A binder for this bacterial FeS cluster biogenesis domain-containing protein had to satisfy mixed chemistry: a largely polar helix face beside strands that offered both hydrophobic side chains and backbone hydrogen bonds. All structures and binding outcomes here were computed from modelled complexes, not measured.

Target sequence: MIEVTETAAQAVMTSAASNECEGMALRIAARREADSGIQYQMGFDDPREGDAAFESNGVTVVVDPLSRPLLNGLVLDFGELEGVVQFVFINPNDSQG

Starting antibody Fv: VH: QVQLVQSGAEVKKPGSSVKVSCKASGGSFKNLAISWVRQAPGQGLEWMGWIMTIGGTANYAQKFQGRVIITADESSNTAYMELNSLKSEDTAVYYCAKTKFGFDLNTGGLINFYFDIWGQGTMVTVSS VL: DIVLTQTPLSLPVSLGDQASISCRSSQSLLDSNGNTNLHWYLQKPGQSPKLLIYKVSNRASGVPDRFSGSGSGTDFTLKISRVEAEDLGVYFCSQGLDQSSITFGAGTKLELK

Backbone model:
Amino acid sequence: MIEVTETAAQAVMTSAASNECEGMALRIAARREADSGIQYQMGFDDPREGDAAFESNGVTVVVDPLSRPLLNGLVLDFGELEGVVQFVFINPNDSQG
Amino acid sequence: QVQLVQSGAEVKKPGSSVKVSCKASGGSFKNLAISWVRQAPGQGLEWMGWIMTIGGTANYAQKFQGRVIITADESSNTAYMELNSLKSEDTAVYYCAKTKFGFDLNTGGLINFYFDIWGQGTMVTVSS
Amino acid sequence: DIVLTQTPLSLPVSLGDQASISCRSSQSLLDSNGNTNLHWYLQKPGQSPKLLIYKVSNRASGVPDRFSGSGSGTDFTLKISRVEAEDLGVYFCSQGLDQSSITFGAGTKLELK
Repeated sequence: MIEVTETAAQAVMTSAASNECEGMALRIAARREADSGIQYQMGFDDPREGDAAFESNGVTVVVDPLSRPLLNGLVLDFGELEGVVQFVFINPNDSQG
Repeated sequence: QVQLVQSGAEVKKPGSSVKVSCKASGGSFKNLAISWVRQAPGQGLEWMGWIMTIGGTANYAQKFQGRVIITADESSNTAYMELNSLKSEDTAVYYCAKTKFGFDLNTGGLINFYFDIWGQGTMVTVSS
Repeated sequence: DIVLTQTPLSLPVSLGDQASISCRSSQSLLDSNGNTNLHWYLQKPGQSPKLLIYKVSNRASGVPDRFSGSGSGTDFTLKISRVEAEDLGVYFCSQGLDQSSITFGAGTKLELK
């Protein structure tokens, strides 16, 4: 279960339009780091066999099987973090927040 | 194709404020990012800040932090730039511009900013 | 702040000449996605700036193929193969590496001799 907030969805869709990726899914990948944190990666991609897919506020998110346990309950938000407007990963599985 | 139409020229006294509007027409205001860029007479271009038109989060150039307020109104398809505590040095043409950007694949930080569609400009003159 | 230095500041030409404008960045404009964040704008007399070239070498929609951009590292060039009257104006390079600092070069005025 992955949620994309309305503001994050708008940022995703604006970036997709800017990069000629309209209609593509947003791939979110996660890997556990040695220090118990989670490293994230995201980009535009087509769905692949084995992916989990989630729809939230008009964004289709795709997640590979290895990433799925690490991303359960993730909220992708968009706003100010440490003085910078950016995407924010709010993840109950992440020790760093 | 979206067009950006700005409010008319303004003459202001030092110490006052100005609010310039930028209306999107001929296309959707949804999923737009708008920057404000100014140009003093005979000078180059200076970026002031930007906003997502939905969600309303704005970011500002350090030079203008605390003096500029950038907002957007979805119901009127209009973005606004308000500059406070005007000085004669603020005399310039103020442009709004449709902003393109991407994001960093690893951090989610916003990158690669450029401007594909510009408003016609609004002359703001600050004189006593 | 990333400083963009344009040369020359003024470029007198005759119609039909080849023109070349340089932009040098104080640091690399390569982002983590592999894009180089150098863009060119033309401001014709009495008009708003218009996007000409984005990401070093990509022509914006409607821009004639006599315009080309090139460069790598910190050194970039805009070329006009045959200058036409509608090409006169001020050319600005710009960088947008991240939202904290978006900057422009001082401009190069392309004008008739």

Binder residues carry H: or L: for the heavy or light chain, and target residues have no prefix. Numbering is sequential along each chain rather than by an antibody scheme.

Initially, CDR-H1 and CDR-H2 met the helix from Gln10 to Thr14, CDR-H3 spanned helix and strands, and L:Gln99 hydrogen-bonded to the Val85 backbone. Each variant was made from, and compared with, the reference, meaning the best design so far.

## Variant 1: H:F103Y

H:F103Y was predicted to weaken binding relative to the reference. H:Phe103, in CDR-H3, had packed against Ser15, Met42, Phe44 and Phe87, whereas the tyrosine variant could not be placed reliably. The added hydroxyl probably suited this mostly hydrophobic pocket poorly.

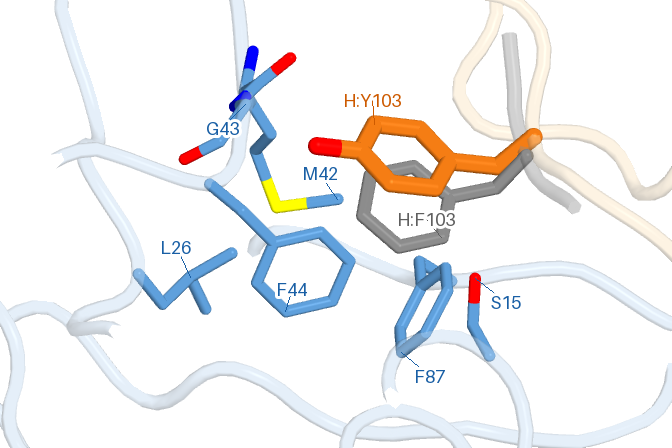
H:F103Y among Ser15, Met42, Phe44 and Phe87, with the old side chain gray, the new one orange and target residues blue. In every panel, a dashed line is a polar contact in that particular model; the text follows the consensus of the predictions, so the two can differ.

## Variant 2: H:N106F+L110F

The calculations indicated that H:N106F+L110F disfavored complex formation. In CDR-H3, H:Asn106 had hydrogen-bonded to Gln41, and H:Leu110 had rested against Phe78 and Phe87. No dependable binding geometry emerged, so the loss of a polar group could not be separated from possible crowding.

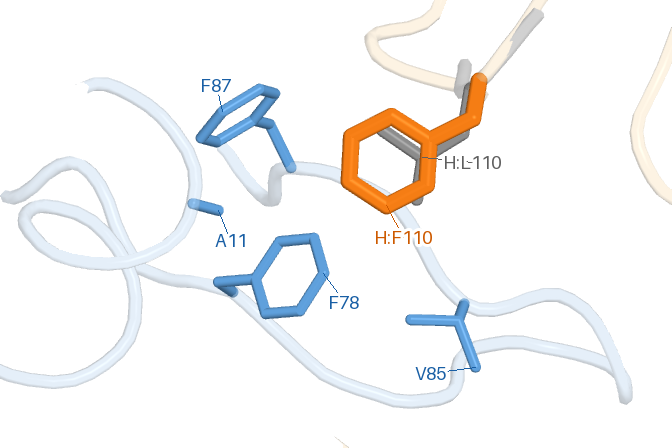
H:L110F near Phe78, Val85 and Phe87.

## Variant 3: H:G109A

With H:G109A, expected binding went up, and this became the reference. The CDR-H3 glycine had only grazed Gln86, and alanine made no persistent target contact. Contacts therefore did not explain the gain, though alanine may have restricted the loop's flexibility usefully.

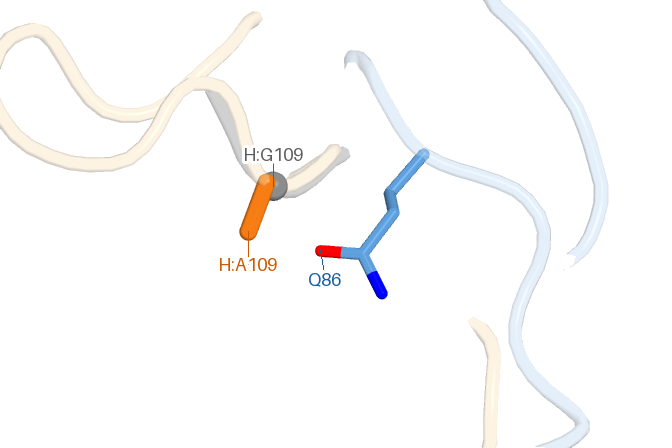
H:G109A near Gln86.

## Variant 4: H:F103Q

H:F103Q was a large predicted regression. Glutamine replaced the ring that had packed against Ser15, Met42, Phe44 and Phe87, and the binder's placement became uncertain. A flexible polar amide was presumably a poor partner for these mostly nonpolar neighbours.

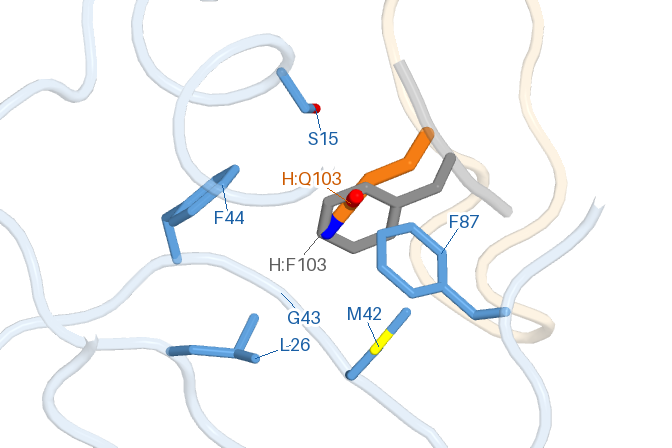
H:F103Q among Ser15, Met42, Phe44 and Phe87.

## Variant 5: H:F101W+N106S

When H:F101W+N106S was applied, the modelled association weakened greatly. H:Phe101, in CDR-H3, had lain against Thr14 and Ser15 with a backbone hydrogen bond to Asn19, while H:Asn106 had bonded to Gln41. Without a trustworthy pose, either the larger ring or the shorter polar side chain could have been responsible.

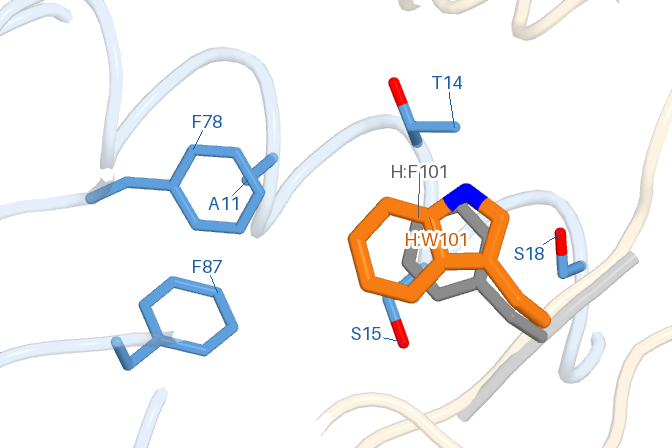
H:F101W beside Thr14, Ser15 and Ser18.

## Variant 6: H:N31S+M52Y

For H:N31S+M52Y, the prediction was much weaker binding. H:Asn31, in CDR-H1, had touched Met13, and H:Met52, in CDR-H2, had fitted against Gln10, Ala11 and Phe78. The new complex was too uncertain to interpret, although a rigid tyrosine might have struggled in methionine's space.

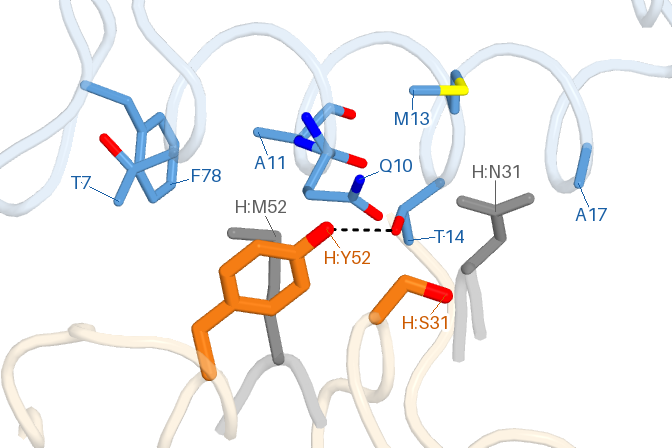
H:N31S+M52Y near Gln10, Ala11, Met13 and Phe78.

## Variant 7: H:N106P

The calculations showed H:N106P disfavoring the complex, and gave no reliable pose. Proline could not reproduce asparagine's hydrogen bond to Gln41. It also lacks a backbone NH and restricts torsion angles, so it may have distorted the loop.

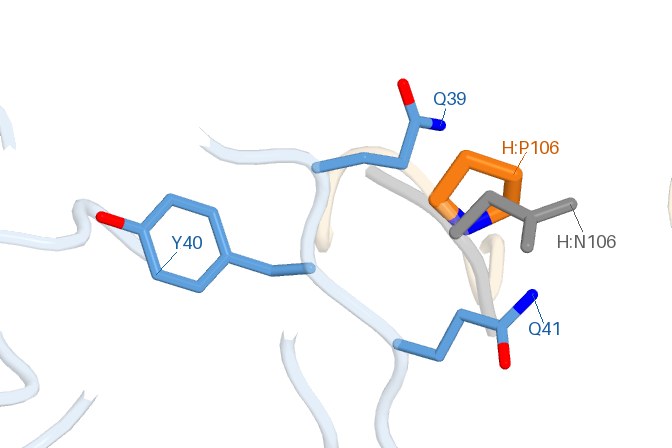
H:N106P near Tyr40 and Gln41.

## Variant 8: H:L105I

H:L105I raised predicted binding and was carried forward. Both leucine and isoleucine at this CDR-H3 position made a backbone-to-backbone hydrogen bond with Met42, leaving the gain unexplained by contacts. Isoleucine's beta branching possibly favored an extended backbone beside the target strand.

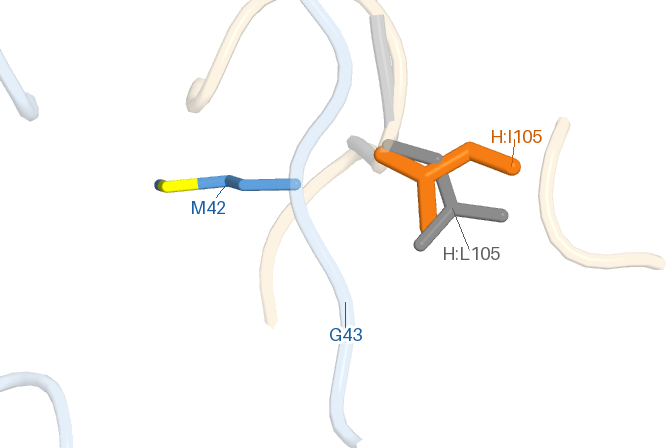
H:L105I beside Met42 and Gly43.

## Variant 9: H:F101M

H:F101M was a large computed improvement and joined the reference. Methionine kept the Thr14 packing and the backbone hydrogen bonds to Ser18 and Asn19, but gave up phenylalanine's contacts with Ser15. Elsewhere, H:Trp50 gained packing on Val85 and H:Thr57 on Phe78 and Val85, while H:Leu110 lost Phe87. A slimmer, flexible side chain may have let CDR-H2 settle closer to the strands.

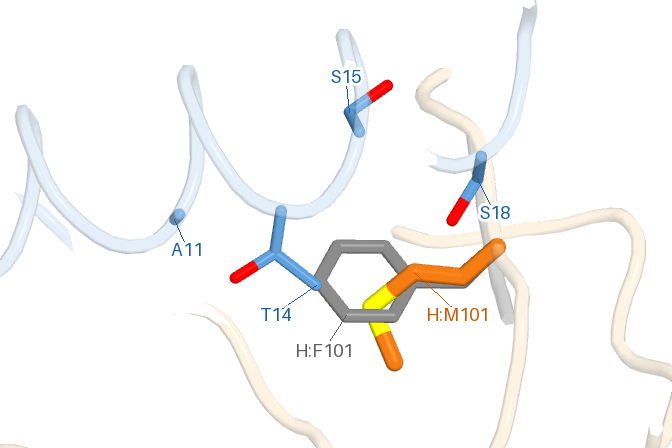
H:F101M beside Thr14, Ser15 and Ser18.

## Variant 10: H:A33T+T107Q

With H:A33T+T107Q, the predicted interaction weakened sharply. Before and after, H:33 in CDR-H1 only brushed Thr14, and H:107 in CDR-H3 only brushed Gln86 and Phe87. These marginal contacts neither explained the loss nor showed which substitution caused it.

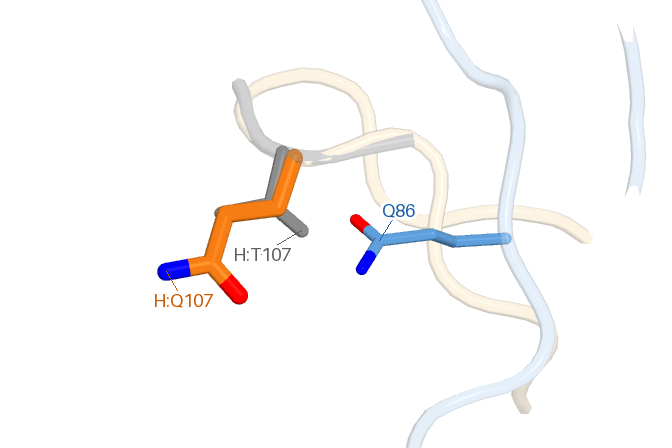
H:T107Q near Gln86.

## Variant 11: H:F103L+G108L

H:F103L+G108L was predicted to bind far more weakly. H:Leu103 kept Met42 and Phe87 and made a backbone hydrogen bond to Ser15, but lost packing on Ser15, Gly43 and Phe44. H:Leu108, also in CDR-H3, traded glycine's backbone bond with Phe87 for packing on Gln41, Met42 and Phe89.

H:Leu110 also lost its packing and backbone bond with Val85, and L:Gln99 lost Val84, although H:Asn59 gained Val85. The new contacts apparently could not repay an underfilled pocket and disrupted backbone pairing, but neither substitution was isolated.

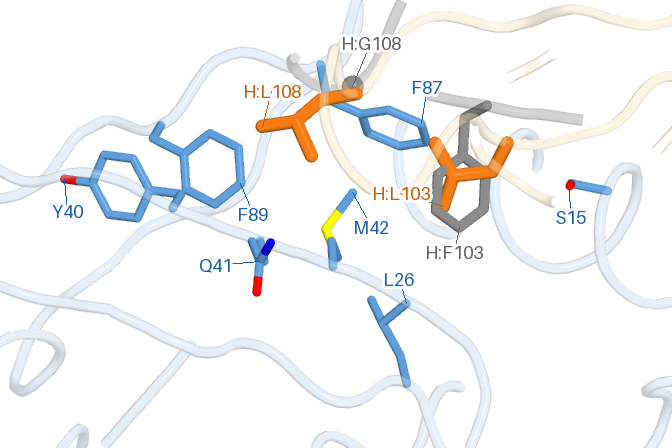
H:F103L+G108L near Ser15, Gln41, Met42, Phe87 and Phe89.

## Variant 12: H:F103Y

On the updated reference, the calculations indicated that H:F103Y strongly disfavored complex formation. This time tyrosine could be placed, and it retained Ser15, Met42, Phe44 and Phe87, losing only Gly43. So small a contact change suggested that the cost lay in accommodating the hydroxyl.

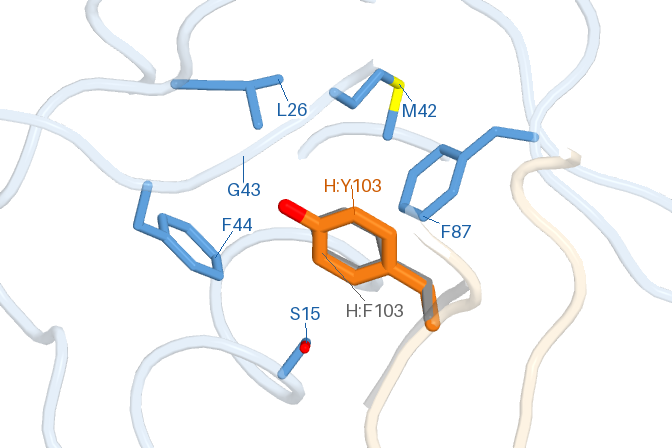
H:F103Y among Ser15, Met42, Gly43, Phe44 and Phe87.

## Variant 13: H:I54S+I105R

With H:I54S+I105R, expected binding rose, and both substitutions entered the reference. H:Ser54, in CDR-H2, still packed on Gln10, and H:Arg105 kept the backbone bond with Met42, so beta branching was not needed for it. H:Gly55 gained a backbone hydrogen bond to Gln10, while L:Lys55 lost its bond to Asn19. The smaller serine may have let its loop approach Gln10, but credit could not be divided.

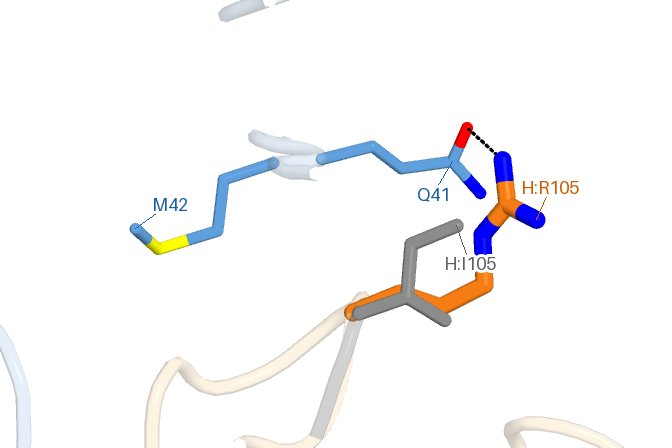
H:I105R beside Gln41 and Met42.

## Variant 14: H:F103V

H:F103V was a predicted regression. Valine reached Met42 and Phe87 but no longer Ser15, Gly43 or Phe44. Hydrophobicity alone seemed insufficient when the side chain was too short to span the pocket.

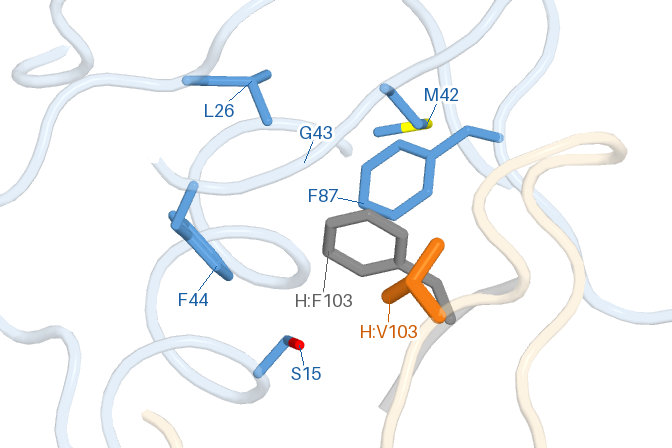
H:F103V among Ser15, Met42, Gly43, Phe44 and Phe87.

## Variant 15: H:N31S

When H:N31S was applied alone, modelled binding stayed about the same, and the reference stood. Asparagine had packed on Met13 and Thr14 with a backbone hydrogen bond to Thr14. Serine scarcely reached either, and the H:Gly55 bond to Gln10 also disappeared. These contacts appeared dispensable, pointing to H:M52Y as the likelier problem in variant 6, albeit on a different background.

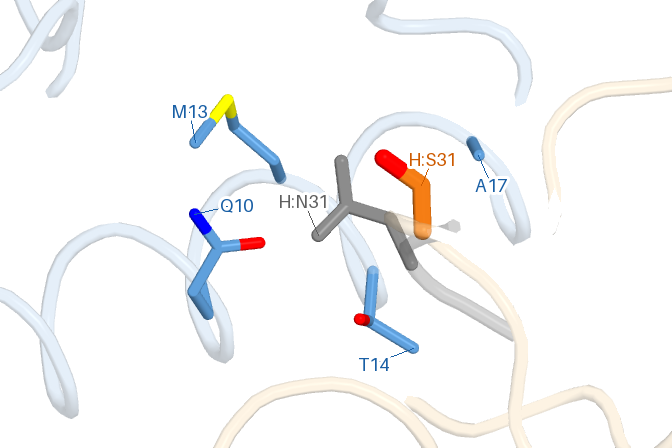
H:N31S near Gln10, Met13 and Thr14.

## Variant 16: H:M101W

For H:M101W, the prediction was far weaker binding. Tryptophan kept the backbone hydrogen bonds to Ser18 and Asn19, added one to Ser15, and packed on Ala11, Thr14, Ser15 and Phe87. H:Leu110 regained Phe87 but lost its backbone bond with Val85. Despite its extra contacts, the bulky indole may have pushed the loop out of its preferred alignment.

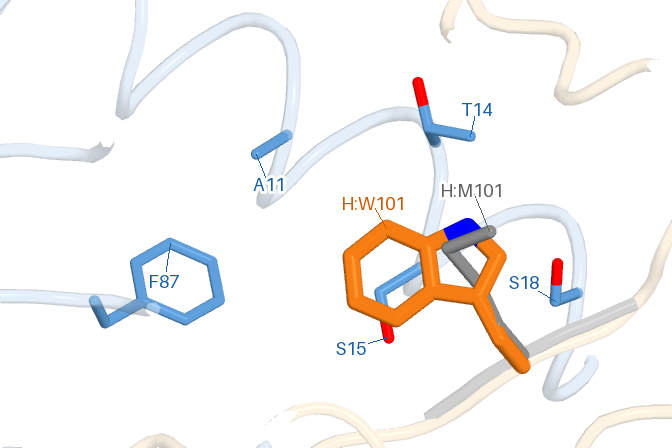
H:M101W beside Ala11, Thr14, Ser15, Ser18 and Phe87.

## Variant 17: H:A33L

The calculations found H:A33L roughly neutral, and it was not retained. Leucine, like alanine, merely skimmed Thr14, although H:Met101 gained packing on Thr14 and Ser15. The position evidently had room for a larger nonpolar side chain without rewarding it.

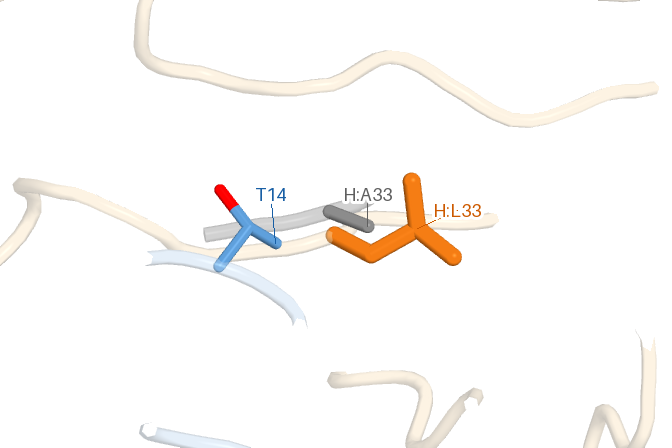
H:A33L near Thr14.

## Variant 18: H:G108A

With H:G108A, expected binding stayed essentially flat, so glycine remained. Alanine preserved the backbone bond with Phe87 and added packing on Phe87 and Phe89, while H:Thr57 lost Val85. A methyl group thus seemed compatible with the pairing that had been lost in the leucine-bearing variant 11.

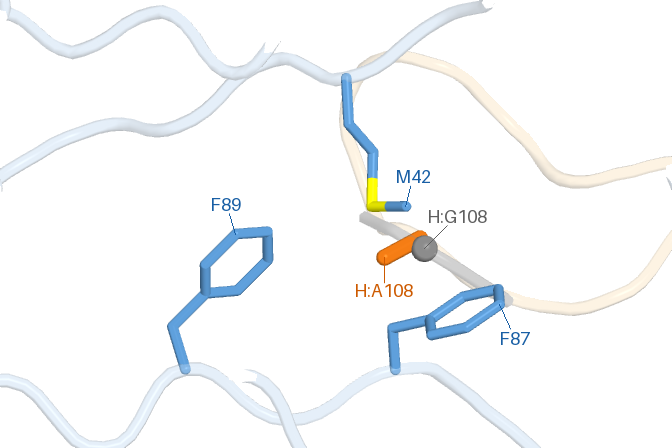
H:G108A near Met42, Phe87 and Phe89.

## Final design and site preferences

The best design was variant 13, carrying H:I54S+F101M+L105R+G109A relative to the start. It was predicted to bind far better than the starting Fv, with a confidently modelled interface.

Final sequence: VH: QVQLVQSGAEVKKPGSSVKVSCKASGGSFKNLAISWVRQAPGQGLEWMGWIMTSGGTANYAQKFQGRVIITADESSNTAYMELNSLKSEDTAVYYCAKTKMGFDRNTGALINFYFDIWGQGTMVTVSS VL: DIVLTQTPLSLPVSLGDQASISCRSSQSLLDSNGNTNLHWYLQKPGQSPKLLIYKVSNRASGVPDRFSGSGSGTDFTLKISRVEAEDLGVYFCSQGLDQSSITFGAGTKLELK

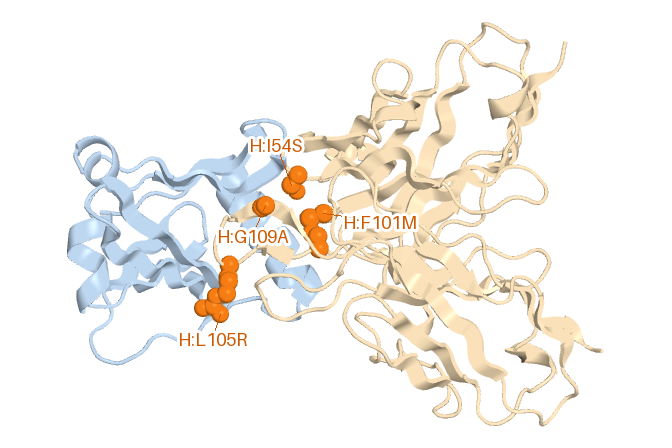
The whole final complex, with the target pale blue, the binder pale orange and side chains that differ from the start as orange spheres.

The predictions favored phenylalanine at H:103, filling the pocket formed by Ser15, Met42, Gly43, Phe44 and Phe87; every replacement tried fared worse. At H:101 they favored flexible methionine over aromatic rings, with backbone hydrogen bonds to Ser18 and Asn19.

Along the strands, the favored design paired the backbones of H:105, H:108 and H:110 with Met42, Phe87 and Val85, respectively. Isoleucine or arginine suited H:105, glycine or alanine H:108, and alanine H:109. Keeping H:Asn106 for Gln41 looked prudent, although only its proline replacement was tested alone. H:Trp50, H:Met52, H:Thr57, H:Leu110 and L:Gln99 together covered the hydrophobic Phe78 and Val85 patch, and H:Ser54 met Gln10.

The predictions argued against polar or undersized side chains at H:103, tryptophan at H:101 and proline at H:106. Less certainly, because the evidence came from paired substitutions, they discouraged added bulk at H:52, H:108 and H:110. They favored a filled pocket and intact backbone pairing over extra contacts.